Scientist: The target is a bacterial phosphatidylethanolamine-binding protein, and the design is a 91-residue minibinder.

Target sequence: MNIVSPAFENEGSIPSRYTCDGENISPELNWSDFPDGTKSFALIADDPDAPMGTWVHWVIYDIPSNLNSLSEGVPSDEILEFGAVHGINDFKDTGYGGPCPPKGIHRYFFKLYALDDMLNLKPGLTKKALLHEIKRHVLAQAQIYGKYSRI

Starting binder: MSAREEIRRFLNYVKYLVAFFRRALENGEEVSEELIEEFGKREVKEAMEGGVDPGDAMLALEILDYIAKHGVTEEQIRRLEELKRRLEKLQ

Predicted complex (target, then binder):
Amino acid sequence: MNIVSPAFENEGSIPSRYTCDGENISPELNWSDFPDGTKSFALIADDPDAPMGTWVHWVIYDIPSNLNSLSEGVPSDEILEFGAVHGINDFKDTGYGGPCPPKGIHRYFFKLYALDDMLNLKPGLTKKALLHEIKRHVLAQAQIYGKYSRI
Amino acid sequence: MSAREEIRRFLNYVKYLVAFFRRALENGEEVSEELIEEFGKREVKEAMEGGVDPGDAMLALEILDYIAKHGVTEEQIRRLEELKRRLEKLQ
Repeated sequence: MNIVSPAFENEGSIPSRYTCDGENISPELNWSDFPDGTKSFALIADDPDAPMGTWVHWVIYDIPSNLNSLSEGVPSDEILEFGAVHGINDFKDTGYGGPCPPKGIHRYFFKLYALDDMLNLKPGLTKKALLHEIKRHVLAQAQIYGKYSRI
Repeated sequence: MSAREEIRRFLNYVKYLVAFFRRALENGEEVSEELIEEFGKREVKEAMEGGVDPGDAMLALEILDYIAKHGVTEEQIRRLEELKRRLEKLQ
């Protein structure tokens, strides 16, 4: 399984459009080669380089298995028209919050999980709560990361 | 950058500050004066030069100065949340 973005290369720079210095919207993501029997996806975006420990930027789950992409600018609604739901990021919001590193270059990981079931979870889960719910359902994982600095 | 784009950038910044200081307070973590100078005050001064209302910029600087001297408090986070709400109405 692999995940890519037309907005940035893996290990490349994230354009300011997707950060607190720009429109602060989610980048487009595309994935493929997920296992047979995949029924849903979950995605977590986070920054392990944050000064007080990992900062969670995006939690989205119950993505239907007939989808292999997320368009740019996914709405912050708790429940999305395509059937997915949002959890709570570390900004205490649903949806995507972009890179805003206080100092230095940070890595922003977009981690995709292929799941063997559609769990129909409630919106508003944290990263920790989501990982607890999905851990026995994970068929595959993939990630892409981009870098961003404000200086 | 237009004044509208500068207000949006400043709003995104204040949102991050609220969440960042909220986490620090909840976890009992200290925020270094260096981080406040490099992250907070520089960005607020740039926003003011870019056309953000001087009253809103000066309020943010006052809050950051207080936090640098005395640490994060619930009162200062509430003041930042009020600023965030004012900026949201301008969008």

Where does the binder sit?

Colleague: Mostly on loops. The target offers nonpolar surface at P51, M52, F91, C100, P102 and the strand residue W55, along with a polar stretch from C20 to N24 and charges such as D90 and R150. The binder's first helix makes most of the contacts, helped by the second. Every structure and binding effect here is computed, not measured.

Scientist: Each variant builds on the best design so far, which we'll call the reference. What does M58L do?

Colleague: Binder M58, in the third helix, has no lasting contact with the target. Predicted affinity is essentially unchanged. Leucine makes no lasting contact either, and although binder R23 loses a hydrogen bond to the backbone of target G53, there is no evident cost. The starting design remains the reference.

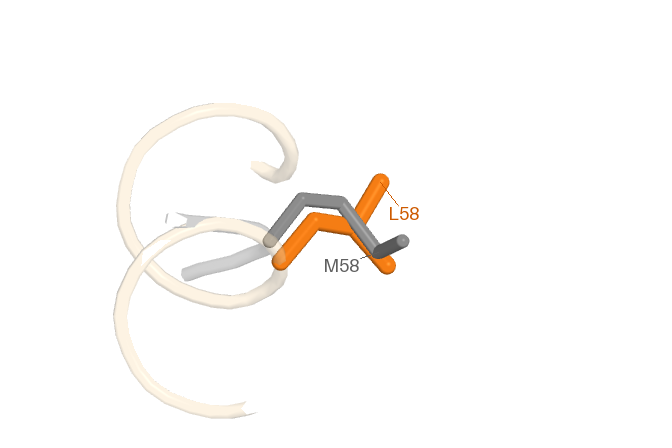
M58L, with the old side chain gray and the new one orange; target residues, blue in close-ups, are too distant to appear here. These views use one predicted model apiece and draw its polar contacts as dashes; the text counts only contacts that most of the models share.

Scientist: What about K15R with D56L?

Colleague: Neither K15 in the binder's first helix nor D56 in its third holds on to the target. This variant scores above the reference and replaces it. R15 forms a salt bridge with target D93, while L56 stays out of the interface. Arginine's longer reach may explain the gain, but the two changes aren't separated.

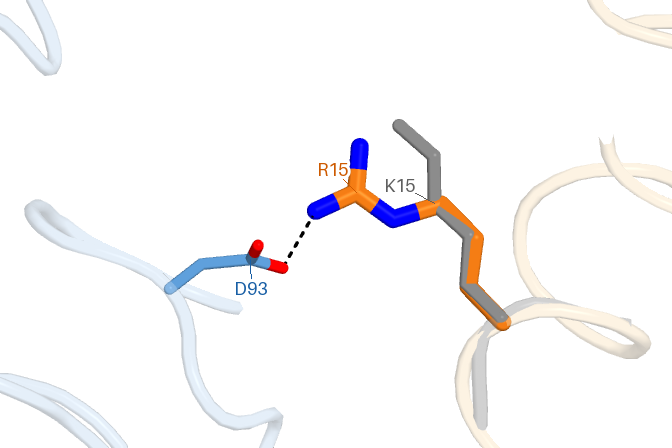
K15R beside target D93.

Scientist: And Y16Q with E38A?

Colleague: Binder Y16, in the first helix, lies against target W55, F91 and C100, and second-helix E38 rests on target K103. Predicted affinity is far lower. Q16 keeps target F91 and C100 and hydrogen-bonds to the latter's backbone, but loses W55. A38 just grazes target P102. Binder R23 and R42 also lose their packing against target M52 and I151, respectively. Losing the broad aromatic ring is a plausible cause, though E38A may contribute.

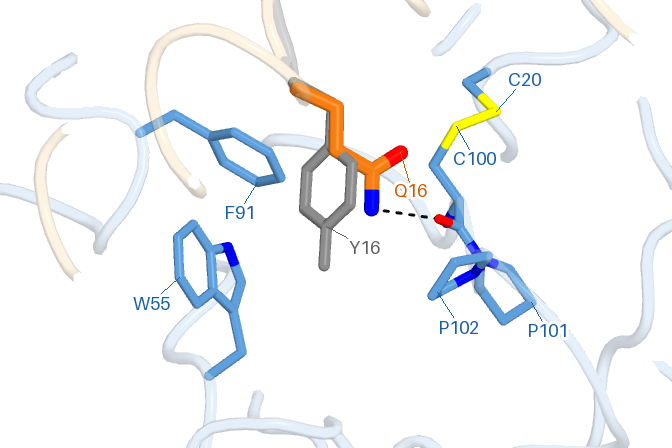
Y16Q among target residues including W55, F91 and C100.

Scientist: How does F20D with A24M fare?

Colleague: Both sit in the binder's first helix, where F20 covers target P51 and M52, and A24 meets the same methionine. The variant scores far below the reference, and its placement on the target becomes uncertain. Aspartate would put a charge against nonpolar surface and methionine might crowd its neighbours, but both explanations are inferences.

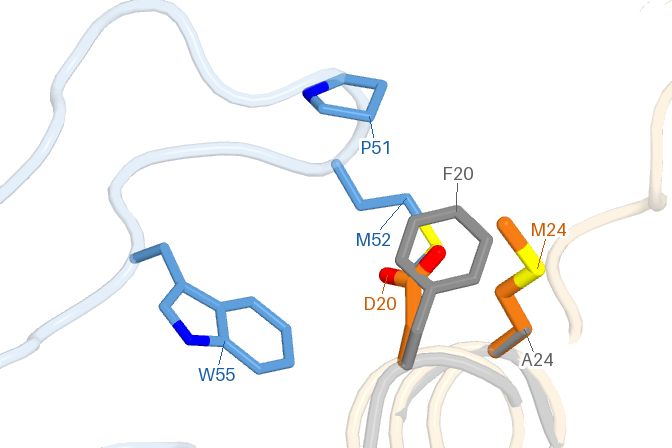
F20D and A24M laid onto the earlier design's pose, with target P51, M52 and W55.

Scientist: Suppose F20W comes with R23G?

Colleague: Besides F20's contact with target P51 and M52, this involves first-helix R23. It lies along target M52 and W55, hydrogen-bonds to the T54 backbone and forms a salt bridge with D90. The pair is predicted to impair binding severely, and no reliable arrangement emerges. Glycine removes the side chain behind those contacts and tends to destabilize helices, while tryptophan may be too large.

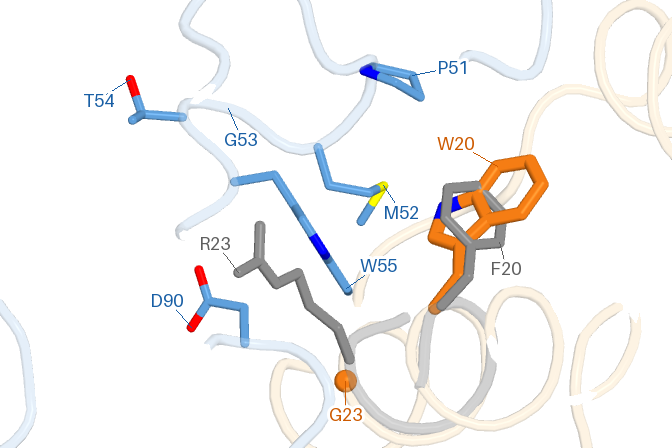
R23G and F20W with target P51, M52, T54, W55 and D90.

Scientist: What happens with A19I and F20Y?

Colleague: In the binder's first helix, A19 nestles against target W55 and F91, next to F20 on target P51 and M52. Predicted affinity is much lower, with no trustworthy model of the complex. A branched side chain or an added hydroxyl might disturb a close fit, and either could be responsible.

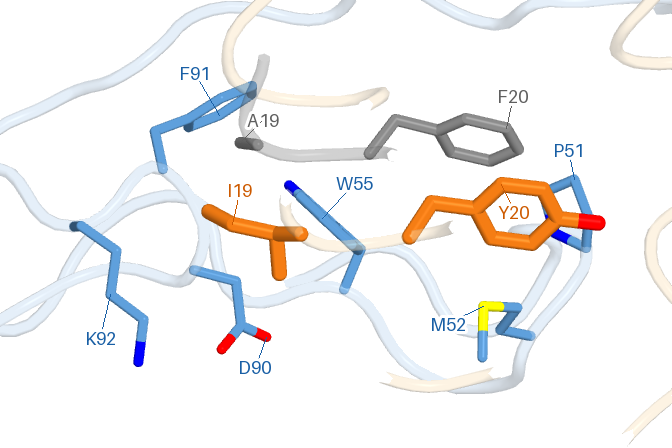
A19I and F20Y near target P51, M52, W55 and F91.

Scientist: And R9S together with L35K?

Colleague: Binder R9, in the first helix, forms a salt bridge with target D21 while sitting near the positive target R150. Second-helix L35 touches target P102. This scores far below the reference, and the binder can't be placed with confidence. Losing the bridge could matter, as could replacing a nonpolar contact with a charged lysine.

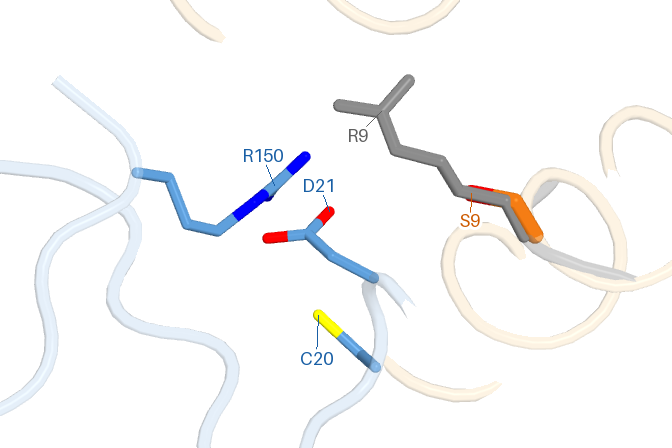
R9S laid onto the earlier design's pose, with target C20, D21 and R150.

Scientist: What does L35F do alone?

Colleague: It replaces that same leucine against target P102. Predicted affinity is higher, so this becomes the reference, with K15R and D56L retained. F35 still meets target P102, and aromatic rings often stack well on proline, which probably explains the gain. It comes despite binder R42 now lying near the similarly charged target R150.

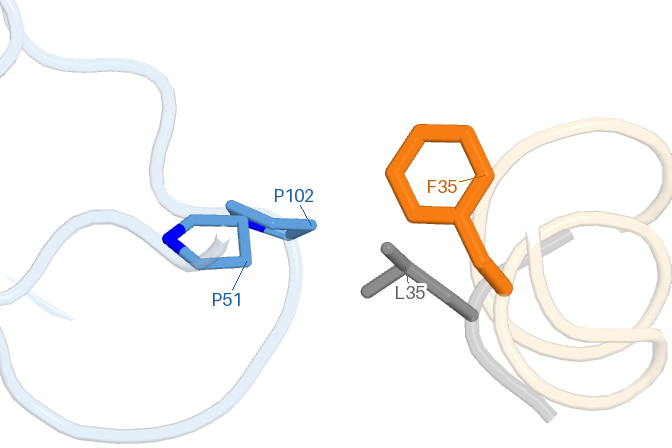
L35F with target P51 and P102.

Scientist: How about A19G?

Colleague: That removes the binder's methyl group facing target W55 and F91. The variant scores level with the reference and isn't kept. G19 only brushes target W55, D90 and F91. Meanwhile, binder N12 and R23 gain hydrogen bonds to the backbones of target G22 and M52, respectively, and binder R22 reaches target K92. These may offset the lost packing.

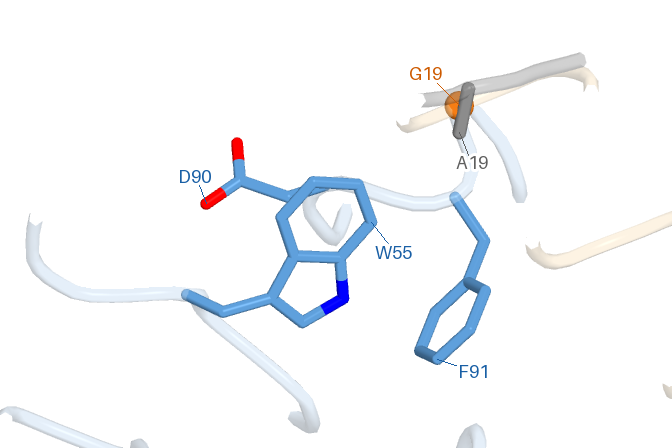
A19G facing target W55, D90 and F91.

Scientist: What about E29A with F39L?

Colleague: Binder E29, in a loop, touches target M52, and second-helix F39 spans target C100 and P102. Together the changes are predicted to impair binding. A29 hardly reaches the methionine, and L39 keeps only the proline. Binder Y13 also loses packing against target C20 and hydrogen bonds to D21 and R150. The ring at 39 may support neighbouring contacts, though its effect isn't isolated.

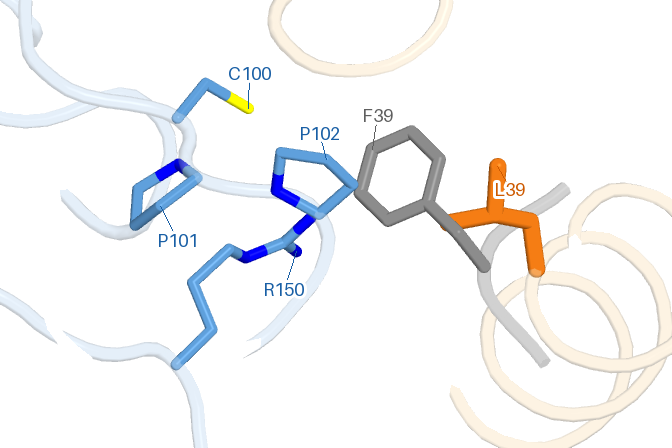
F39L with target C100, P101, P102 and R150.

Scientist: And A19W with A24V?

Colleague: These first-helix alanines face the target closely, A19 at its W55 and F91, and A24 at its M52. Predicted affinity is far lower, and the modelled binder has no dependable position. There is probably little room for added bulk, which would fit the earlier variant containing A19I, although both carry a second change.

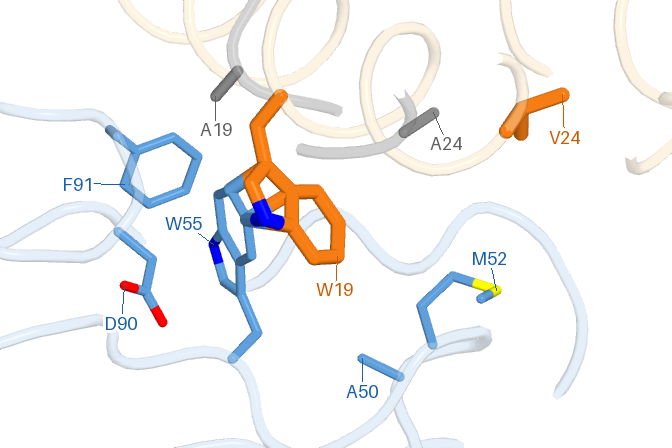
A19W and A24V near target M52, W55 and F91.

Scientist: What does R23V do by itself?

Colleague: In this reference, binder R23 lies across target M52 and W55, hydrogen-bonds to the G53 and T54 backbones and pairs with D90. The variant scores below the reference. Valine preserves both nonpolar contacts but none of the polar ones, suggesting that arginine's charged tip matters.

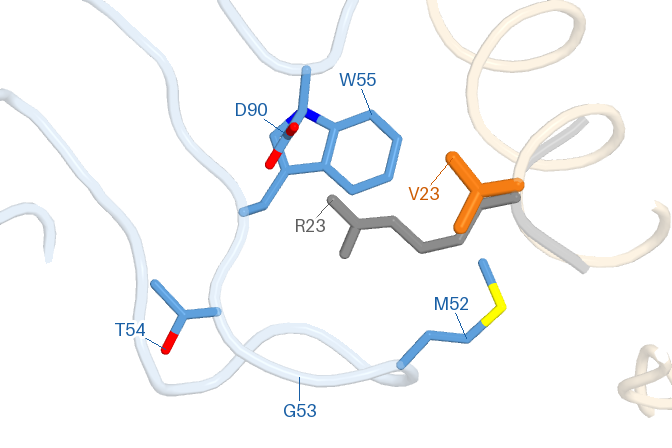
R23V with target M52, G53, T54, W55 and D90.

Scientist: And E29I?

Colleague: The binder's loop glutamate rests against target M52. Predicted affinity stays about the same, so the reference stands. Isoleucine makes the same contact, which apparently needs no charge. Binder R9 loses its salt bridge with target D21 but also its proximity to target R150, and those effects may cancel.

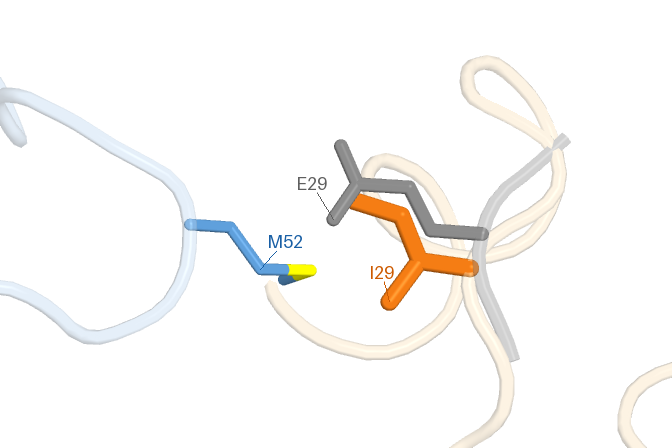
E29I beside target M52.

Scientist: How does R23S compare?

Colleague: It replaces the arginine that engages target M52 through W55, plus D90. The change is predicted to impair binding greatly. Serine retains only the contact with target W55. It fares worse than valine, plausibly because it gives up packing against target M52 as well as the polar bonds.

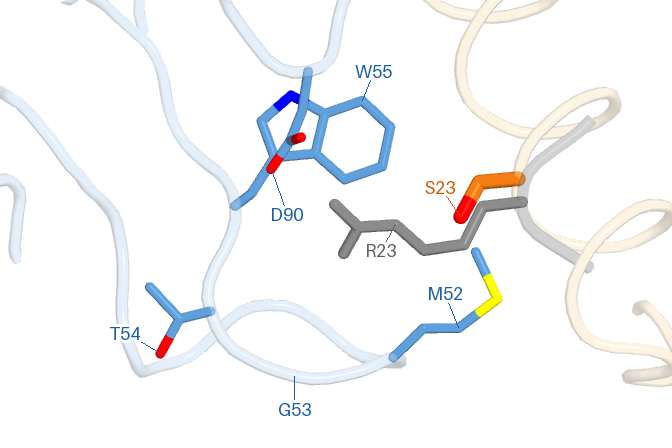
R23S with target M52, G53, T54, W55 and D90.

Scientist: What about N12W with E29W?

Colleague: Binder N12, in the first helix, fits against target C20 and N24, hydrogen-bonding to N24 and the C20 backbone. Binder E29 touches target M52. The variant scores far below the reference. W12 keeps the packing and adds target F91 but loses both hydrogen bonds, while W29 still meets the methionine. Binder Y13 loses contacts with target C20, D21 and C100. Bulk at 12 seems the likelier cause, though W29 can't be excluded.

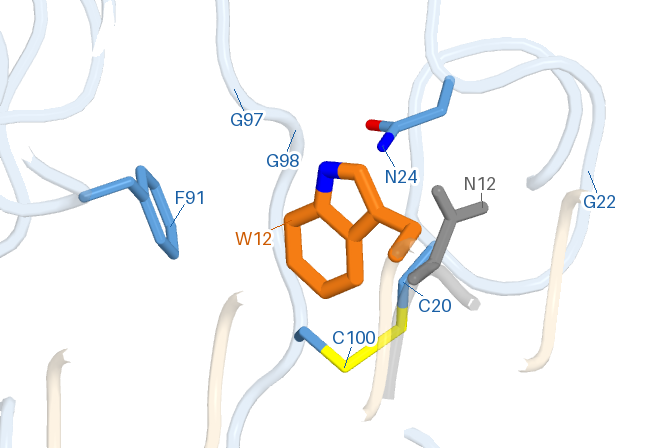
N12W among target residues including C20, G22, N24 and F91.

Scientist: And R15V with A24S?

Colleague: In this reference, binder R15 only skims target F91, without its earlier salt bridge, and binder A24 sits against target M52. Predicted affinity is lower. Both new residues make much the same contacts, so those don't explain the result. Valine and serine are poorer helix formers, which might unsettle the first helix.

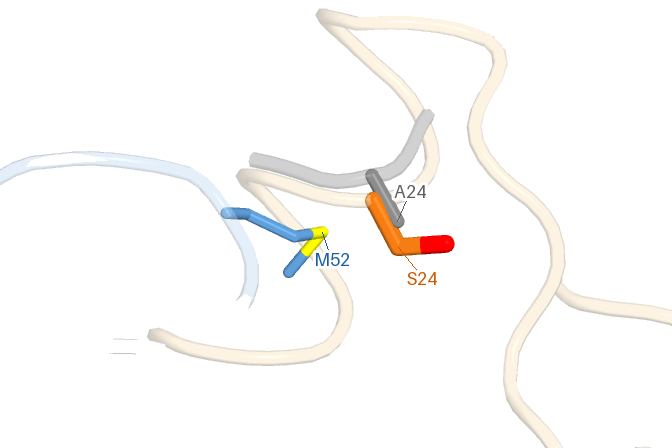
A24S beside target M52.

Scientist: What happens with N12L and R23I?

Colleague: Binder N12 hydrogen-bonds to target C20 and N24, while binder R23 bonds to target G53, T54 and D90. This variant scores far below the reference, with no credible bound arrangement. Neither new side chain can form hydrogen bonds, so the first helix presumably loses two polar anchors at once.

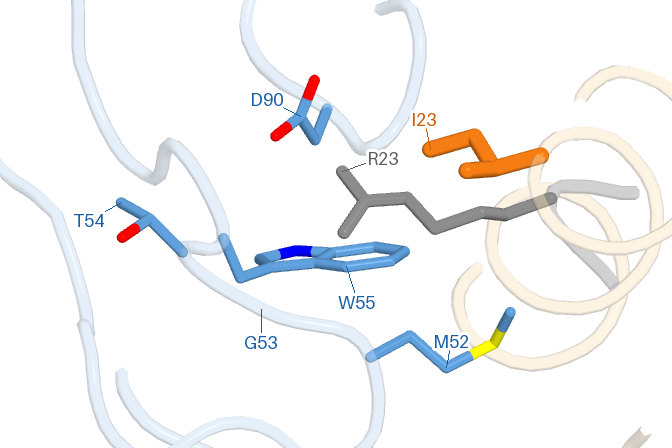
R23I with target M52, G53, T54, W55 and D90.

Scientist: How about E38D with R42K?

Colleague: Both are in the binder's second helix. E38 has no persistent target contact in this reference, and R42 lies near target R150. The pair is predicted to improve binding and is carried forward. Neither new residue holds a target contact, and the like-charge encounter at 42 disappears. Binder R9 also leaves target R150, though it loses its salt bridge to target D21, and binder Y13 loses its hydrogen bond to target R150. Reduced repulsion is plausible, but neither change can take sole credit.

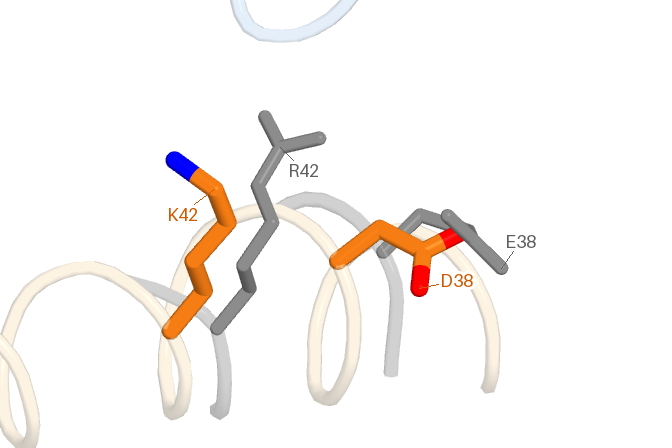
R42K and E38D, with no target residue near enough to be drawn.

Scientist: Which design comes out best overall?

Colleague: That one, carrying K15R, L35F, E38D, R42K and D56L. Its predicted affinity is far higher than the starting design's, and its interface is modelled with confidence.

Final binder: MSAREEIRRFLNYVRYLVAFFRRALENGEEVSEEFIEDFGKKEVKEAMEGGVDPGLAMLALEILDYIAKHGVTEEQIRRLEELKRRLEKLQ

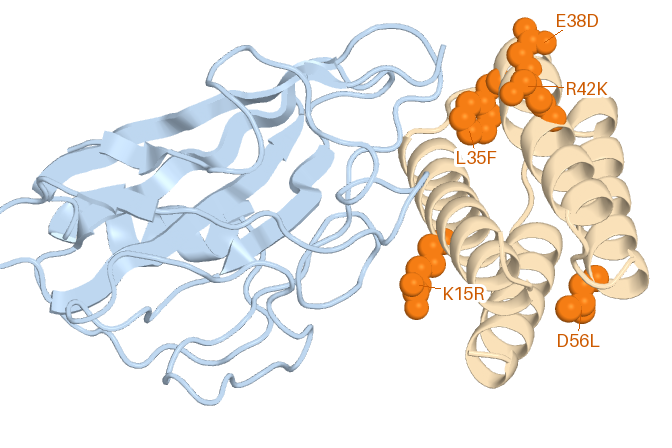
The whole final complex, with the target pale blue, the binder pale orange and side chains that differ from the start as orange spheres.

Scientist: So what does this target want from a binder?

Colleague: The predictions favor a first helix with a nonpolar middle between polar anchors. Binder Y16 lays an aromatic ring against target W55, F91, C100 and P102, and binder F20 covers target P51 and M52. On one side, binder N12 hydrogen-bonds into the target's C20 to N24 loop, joined by binder R8, R9 and Y13. On the other, binder R23 combines packing, backbone hydrogen bonds and a salt bridge to target D90. In the second helix, they favor phenylalanine at 35 and 39 around target P102, with binder E43 pairing with target R150. Single changes support R23 and F35, while the rest relies on paired changes or contacts alone.

Scientist: And what should a designer avoid?

Colleague: The predictions argue against shortening binder R23 and, less directly, against bulk at binder positions 12, 19 and 24, replacing the rings at 16 and 20, or putting charge at 20 or 35. Keeping positive side chains away from target R150 may also help. There is more freedom elsewhere in the binder: isoleucine at 29 or leucine at 58 leaves predicted affinity about the same.